Mutational analysis of a nanobody designed against a DUF3848 domain-containing protein

The target was a DUF3848 domain-containing protein from Agathobacter rectalis: MDENVIEIKKQVRKVIELLEQRIILEPNRPILKTLYDRYMKAEEIISSNEDISKIMISGGCRAYLDAFSDYMNPLLGEMDKAEKMLSNLKK

The starting nanobody, numbered sequentially along its chain, was: QVQLQESGGGLVQAGGSLRLSCKASGINSGFIRATWYRQAPGKERELVALIRDPDQSATVDSVKGRFTISRDNVQNTVYLEMNNLKPEDTAVYYCNAFLEGVDRRYWGQGTQVTVSS

The predicted pose of the binder on its target:
């Protein structure tokens, strides 16, 4: 597995963990469920060696900020890292 | 070999109850994080409930108060207790789990739940 693919897989899993923590605290926020489903699908795609162009996590930070105002939340930072890693892989 | 196997699905009348089980085999460690998903025909897979260590859990609004997720780490099993079932709960239910120590995520093959009116 490509070194960059290993790293984005780790980053995606980190985002999933933070989303799970947030969903436990705020189970009634549809945007958290949407982001969680996107990241779960992303991990599936990476783990199955599917075409990474099918990963649909881009725009998640914007979607988060449309629904929340906690700009310093660690979840937002980790999503930003994942989106940047994906952009670099797609070239 | 590590496997997740769902069981406990079936046909039930509206208002009835079922308990789904998701058993992990091929390991001795317990579940760290587990999730139940469901997928109805022609629809996207959707989150239903999740549980994580230490014993924190959540359910989505559509099943709040009716479904309960729990686990038994001695038996390596996660449960979804489903009460007051409705026809809209009809779906294939999938369990997903992340197991500490093996650093891998696993899916079961699913169990069918059909709720008749």
């Amino acid at each position: 597995m490509d070194e960059n693919v290993i790293e984005i897989k780790k980053q995606v899993r980190k985002v999933i963990e933070l989303l799970e923590q947030r969903i436990i605290l705020e189970p009634n926020r549809p945007i958290l469920k949407t982001l969680y489903d996107r990241y779960m699908k992303a991990e599936e795609i990476i783990s199955s060696n599917e075409d990474i162009s099918k990963i649909m996590i881009s725009g998640g930070c914007r979607a988060y900020l449309d629904a929340f105002s906690d700009y310093m939340n660690p979840l937002l930072g980790e999503m930003d890292k994942a989106e940047k890693m994906l952009s670099n892989l797609k070239k | 070999q590590v496997q997740l196997q769902e069981s406990g699905g079936g046909l039930v009348q509206a208002g009835g109850s079922l308990r789904l089980s998701c058993k992990a085999s091929g390991i001795n460690s317990g579940f760290i994080r587990a999730t139940w998903y469901r997928q109805a025909p022609g629809k996207e897979r959707e989150l239903v409930a999740l549980i994580r260590d230490p014993d924190q859990s959540a359910t989505v609004d559509s099943v709040k108060g009716r479904f309960t997720i729990s686990r038994d780490n001695v038996q390596n099993t996660v449960y979804l207790e489903m009460n007051n079932l409705k026809p809209e709960d009809t779906a294939v239910y999938y369990c997903n789990a992340f197991l500490e120590g093996v650093d891998r995520r696993y899916w079961g093959q699913g169990t069918q739940v059909t709720v008749s009116s």

All structures and binding outcomes described here were predicted by computation, and none was measured.

The first mutant, combining Leu50 to Phe in the binder's CDR2 with Phe98 to Gly in CDR3, was predicted to bind worse than its parent, the starting design. Leu50 had rested against target Ile23 and Ile24, and Phe98 against target Arg13. The mutant could not be placed reliably on the target. Crowding at position 50 or lost packing at position 98 may have been responsible, but the effects were not separable.

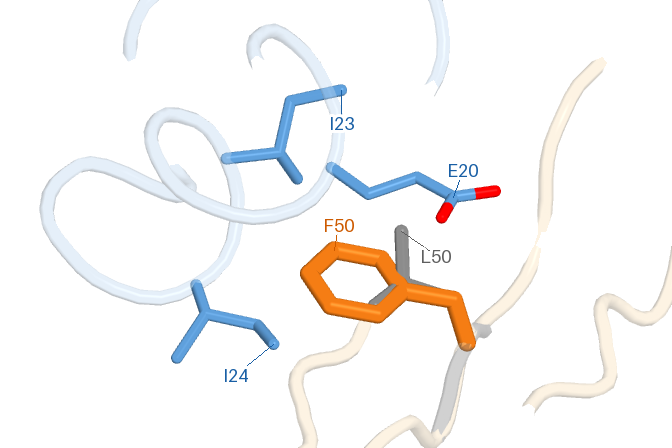
Leu50 to Phe, overlaid on the parent's pose, with the old side chain in gray, the new one in orange and target Glu20, Ile23 and Ile24 in blue. These views use one predicted model apiece and draw its polar contacts as dashes; some don't hold up in repeat predictions, and the text doesn't count them.

Arg52 to Asn, in CDR2, made little difference to predicted binding. The arginine had lain against target Gln21 and Ile24, whereas the shorter asparagine found no consistent partner. Binder Leu47 lost its contact with target Tyr36, while binder Asp103 gained a salt bridge to target Lys9, possibly offsetting the losses. The parent was retained.

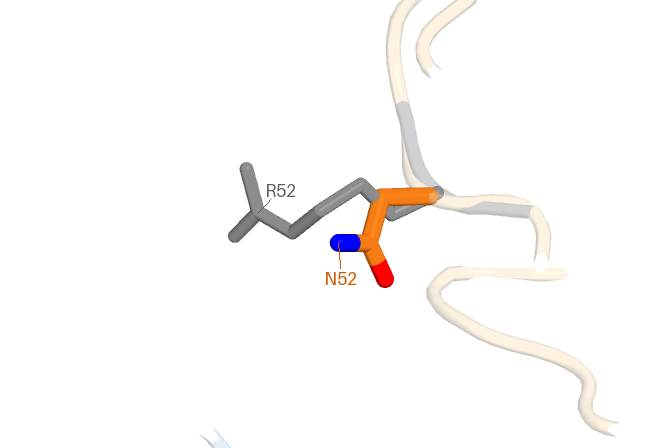
Arg52 to Asn, with the parent overlaid on the mutant's pose and no target residue near enough to draw.

The Phe98 to Arg form of the binder was predicted to grip the target less tightly and was set aside. An aromatic ring touching target Arg13 had been exchanged for a positive charge, so repulsion between the arginines was plausible, although no dependable pose was available to support that reading.

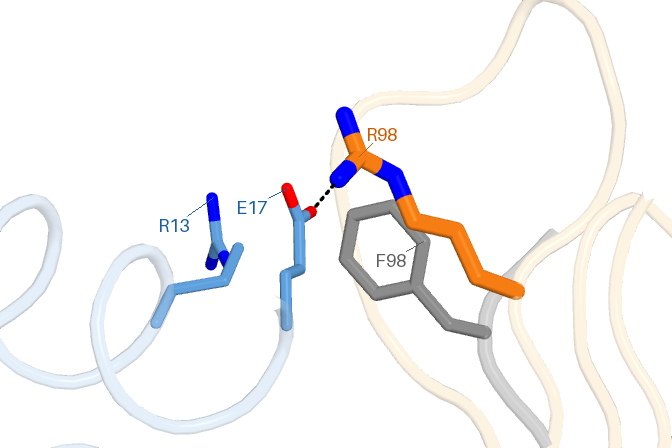
Phe98 to Arg, shown with target Arg13 and Glu17.

The mutant carrying Leu50 to Arg and Asp103 to Pro behaved in the predictions as a severely compromised binder. It put a charge where leucine had met target Ile23 and Ile24, and removed the CDR3 carboxylate that had paired with target Arg13. Either change could have been costly, but the mutant's placement was too uncertain to show how.

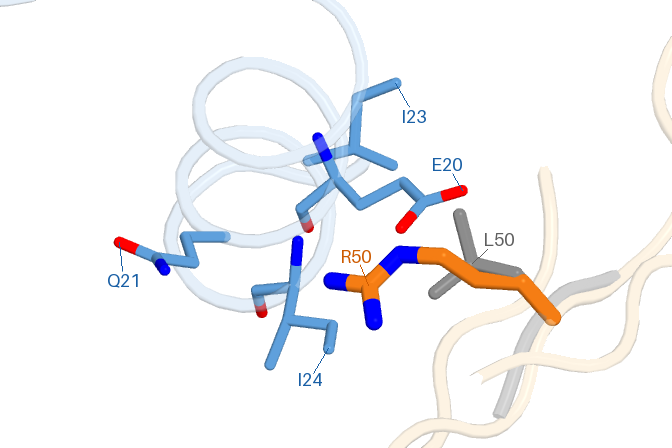
Leu50 to Arg, overlaid on the parent's pose beside target Glu20, Gln21, Ile23 and Ile24.

Arg52 to Asn together with Phe98 to Arg left the nanobody a far stronger predicted binder, and this mutant became the parent. In place of the arginine's contacts with target Gln21 and Ile24, Asn52 lay against Glu20 and Ile24 and hydrogen-bonded to the Glu20 backbone. Arg98 formed a salt bridge with target Glu17, which phenylalanine could not do. Binder Arg33 gained a hydrogen bond to the Glu17 backbone, and binder Arg105 gave up its salt bridge to target Glu43. Since the mutations had been neutral and harmful, respectively, when made alone, the gain depended on their combination, perhaps because a smaller residue 52 let the binder settle where Arg98 could reach its acidic partner.

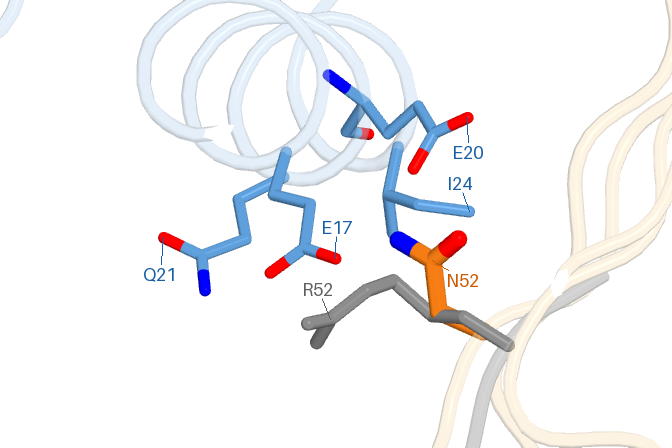
Arg52 to Asn in the double mutant, shown with target Glu17, Glu20, Gln21 and Ile24.

Computed binding placed Asn52 to Leu about level with the parent, and Asn52 was kept. The leucine side chain could not hydrogen-bond to the target backbone, but it packed against Glu20, Gln21 and Ile24, and binder Leu50 also reached Glu20. Added packing appeared able to substitute for the polar contact.

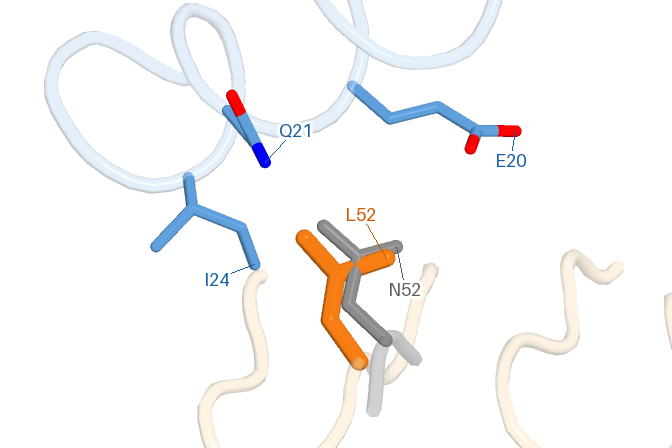
Asn52 to Leu, shown with target Glu20, Gln21 and Ile24.

The mutant with Ala58 to Gly in CDR2 and Arg105 to Phe in CDR3 was predicted to bind far worse. Without its methyl group, residue 58 only grazed target Ile24. Arg105 had lain along target Ile16 and Met40 and formed a salt bridge with Glu20; phenylalanine kept that packing and also touched Arg13 and Glu43, but could not pair with the acid. Hydrogen bonds from binder Arg33 and Thr35 were lost, and the binder's own Glu44 came close to the like-charged target Asp37. Neither mutation could be blamed alone.

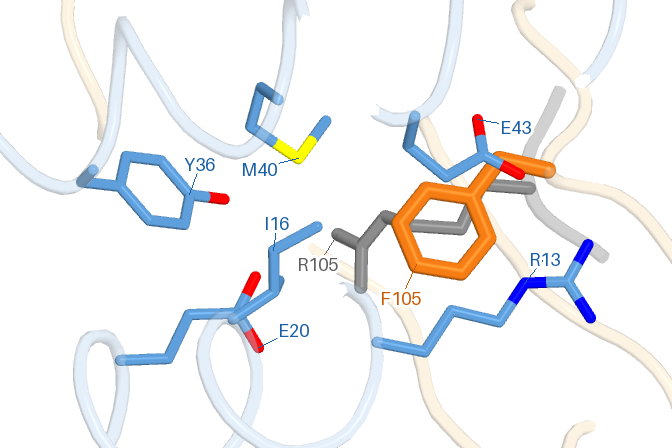
Arg105 to Phe, shown with target Arg13, Ile16, Glu20, Tyr36, Met40 and Glu43.

Arg104 to Lys, in CDR3, did not appreciably move predicted binding and was not carried forward. Lysine packed against target Arg13, which the arginine had only brushed. The charge was unchanged, and closer contact between positive side chains presumably offered little.

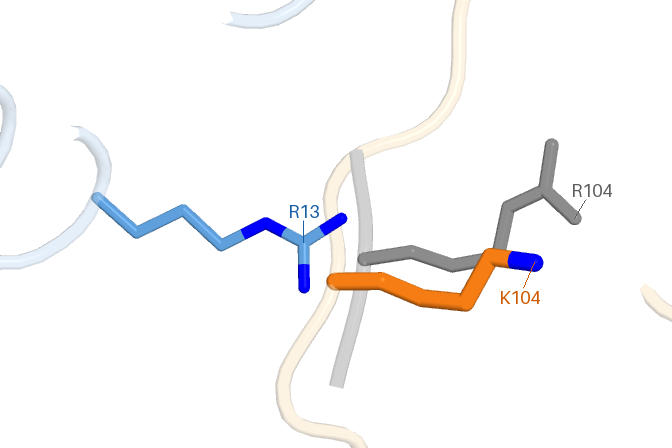
Arg104 to Lys, shown with target Arg13.

The Pro54 to Asp form was predicted to grip the target more tightly and became the parent. Neither residue at this CDR2 position made a lasting contact with the target. Binder Arg33 gained packing against target Glu20, and binder Asn52 moved its hydrogen bond from the Glu20 backbone to Gln21. The benefit therefore seemed indirect, possibly reflecting a loop freed from the constraint of the proline ring.

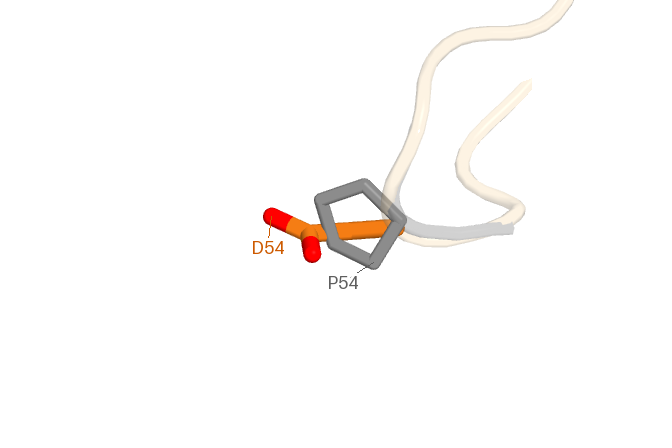
Pro54 to Asp, with no target residue near enough to draw.

Arg105 to Met behaved computationally as a much poorer binder than the parent. Methionine still touched target Met40, but lost the packing against Ile16 and the salt bridge to Glu20. Binder Arg33 also let go of target Glu17, and binder Tyr37 of target Tyr36. A long, flexible side chain without a charge was apparently insufficient here.

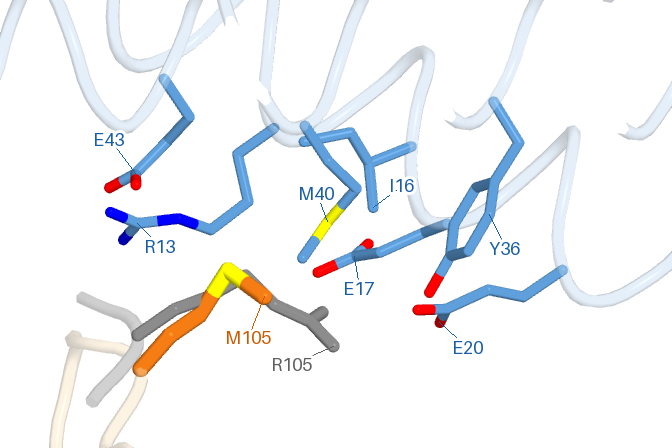
Arg105 to Met, shown with target residues including Ile16, Glu20, Met40 and Glu43.

Leu50 to Glu left the nanobody a far weaker predicted binder. No trustworthy pose emerged, but the parent suggested a reason: a carboxylate would have replaced the hydrophobic contact with target Ile23 and Ile24, at a site also close to the negative charge of Glu20.

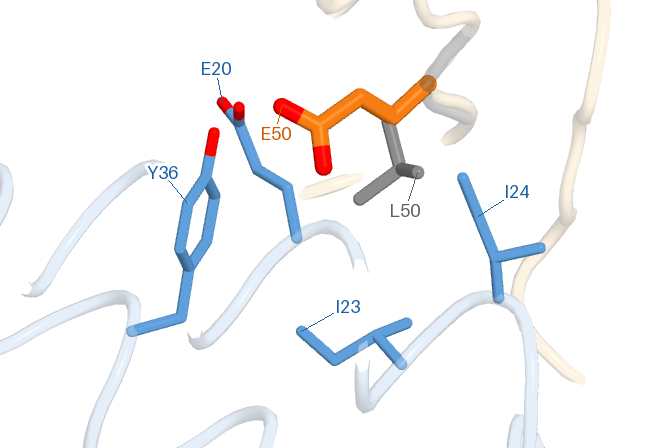
Leu50 to Glu, overlaid on the parent's pose beside target Glu20, Ile23, Ile24 and Tyr36.

The predictions placed Leu50 to Glu combined with Asp103 to His far below the parent. Besides changing the leucine against target Ile23 and Ile24, this mutant replaced an aspartate that had held target Arg13 through a salt bridge and a backbone hydrogen bond. Its binding mode was unresolved. Histidine did not rescue Glu50, and its own effect remained unknown.

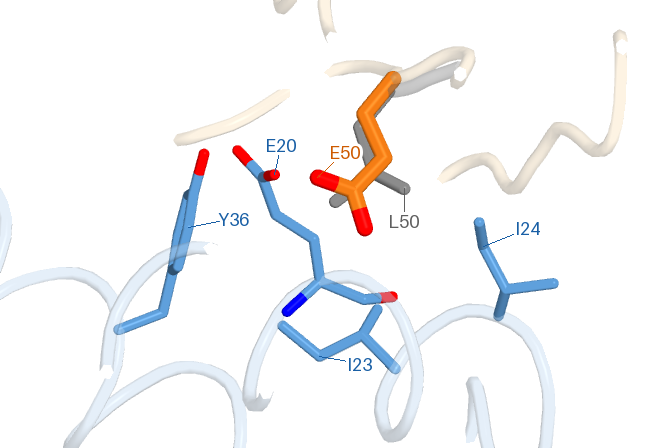
Leu50 to Glu in the double mutant, overlaid on the parent's pose beside target Glu20, Ile23, Ile24 and Tyr36.

The Leu50 to Gly mutant was predicted to bind far worse. Glycine removed the side chain that had met target Ile23 and Ile24, and the binder again lacked a well-defined position. Because no charge had been introduced, the result suggested that the leucine's hydrophobic packing was itself important.

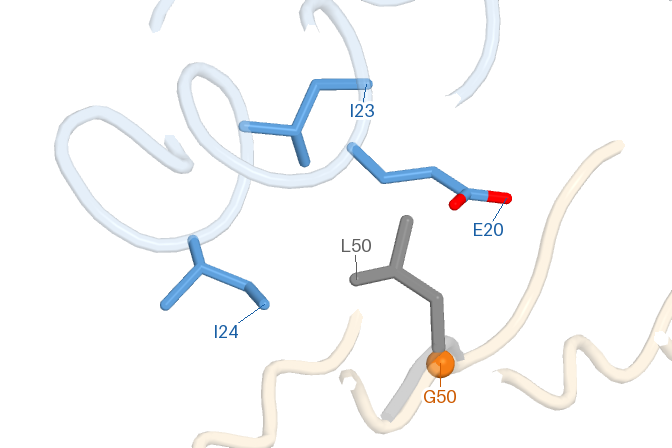
Leu50 to Gly, overlaid on the parent's pose beside target Glu20, Ile23, Ile24 and Tyr36.

Arg105 to Tyr greatly impaired predicted binding. Like phenylalanine, tyrosine spread across target Arg13, Ile16, Met40 and Glu43 without replacing the salt bridge to Glu20. Binder Arg33 lost its hydrogen bond to the target Glu17 backbone and its packing against Glu20, and binder Tyr37 lost its hydrogen bond to target Asp37. Together with the methionine result, this suggested that packing at position 105 could not make up for the positive charge.

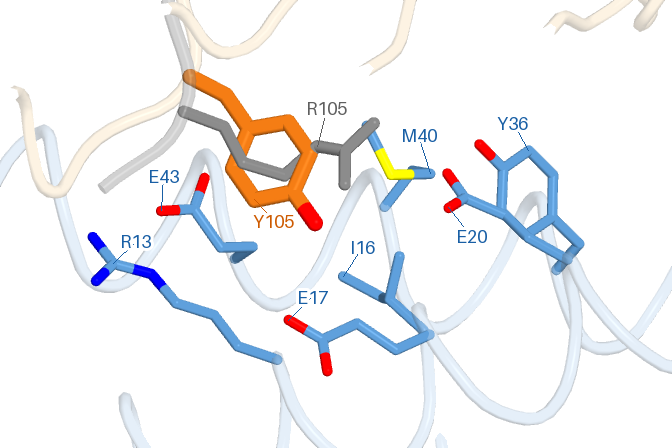
Arg105 to Tyr, shown with target residues including Arg13, Ile16, Glu20, Met40 and Glu43.

The Gln56 to Glu form was predicted to hold the target far less tightly. This CDR2 glutamine had rested on target Ile24, whereas the similarly sized glutamate made no stable contact, and the binder shifted. Binder Tyr37 switched its hydrogen bonding from target Asp37 to Glu20 and Tyr36, binder Thr35 lost its bond to Tyr36, and binder Glu44 paired with target Lys33. A charge beside the hydrophobic Ile24 may have disfavored the original arrangement.

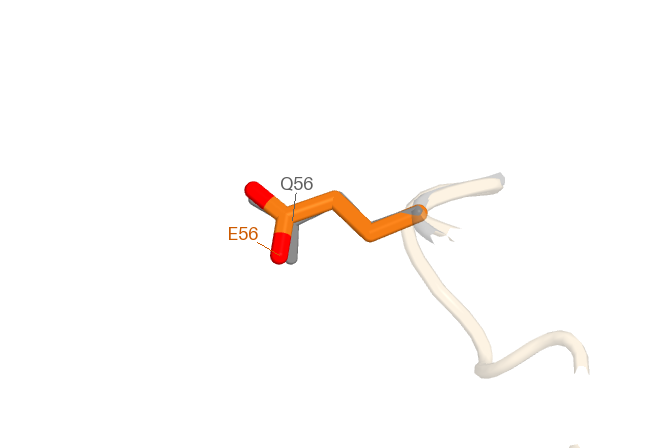
Gln56 to Glu, with the parent overlaid on the mutant's pose and no target residue near enough to draw.

Val102 to Glu, in CDR3, behaved as an improved binder in the predictions and was carried forward. Valine had made no persistent target contact, and glutamate only skimmed target Arg13. However, binder Asp103 gained a salt bridge to target Lys9, and binder Arg104 packed against target Ser47. Extra negative charge may have suited the loop to the basic patch around Lys9 and Arg13, though direct contacts of Glu102 did not explain the gain.

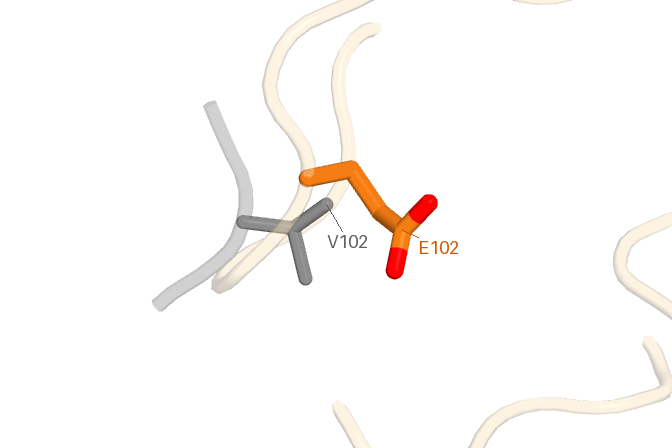
Val102 to Glu, with no target residue near enough to draw.

The best design carried Arg52 to Asn, Pro54 to Asp, Phe98 to Arg and Val102 to Glu. It was predicted to bind far better than the starting nanobody, with a confidently modelled interface. Its sequence was: QVQLQESGGGLVQAGGSLRLSCKASGINSGFIRATWYRQAPGKERELVALINDDDQSATVDSVKGRFTISRDNVQNTVYLEMNNLKPEDTAVYYCNARLEGEDRRYWGQGTQVTVSS

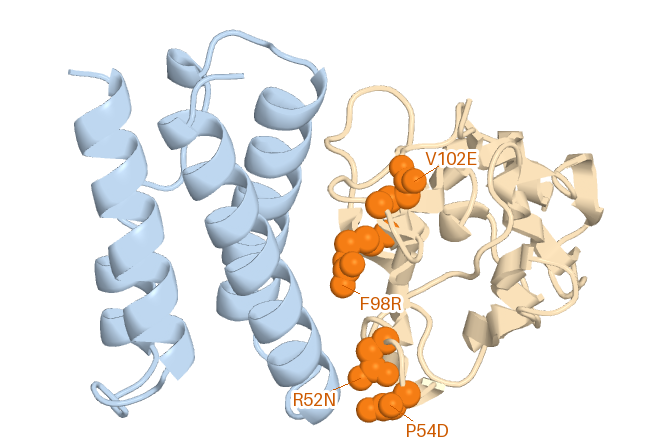
The final complex, with the target in pale blue, the binder in pale orange and the side chains that differ from the start as orange spheres.

Overall, the predictions favored a binder that met the target's acidic Glu17 and Glu20 with arginines at positions 33, 98 and 105. Arg98 helped only when Arg52 was also replaced by asparagine, for which leucine later served about equally well. The hydrophobic patch at target Ile23 and Ile24 was best covered by uncharged residues, namely Leu50 supported by Asn52, Gln56 and Ala58. Acidic residues were favored at binder positions 102 and 103, toward target Lys9 and Arg13, and aspartate was preferred to proline at the non-contacting position 54. Binder Thr35, Tyr37, Arg45, Leu47 and Trp107 engaged the target between Lys33 and Glu44, but were never varied. The predictions argued against charging or removing the Leu50 side chain, placing an acid at position 56, and trading Arg105 for a neutral residue, even one that packed broadly.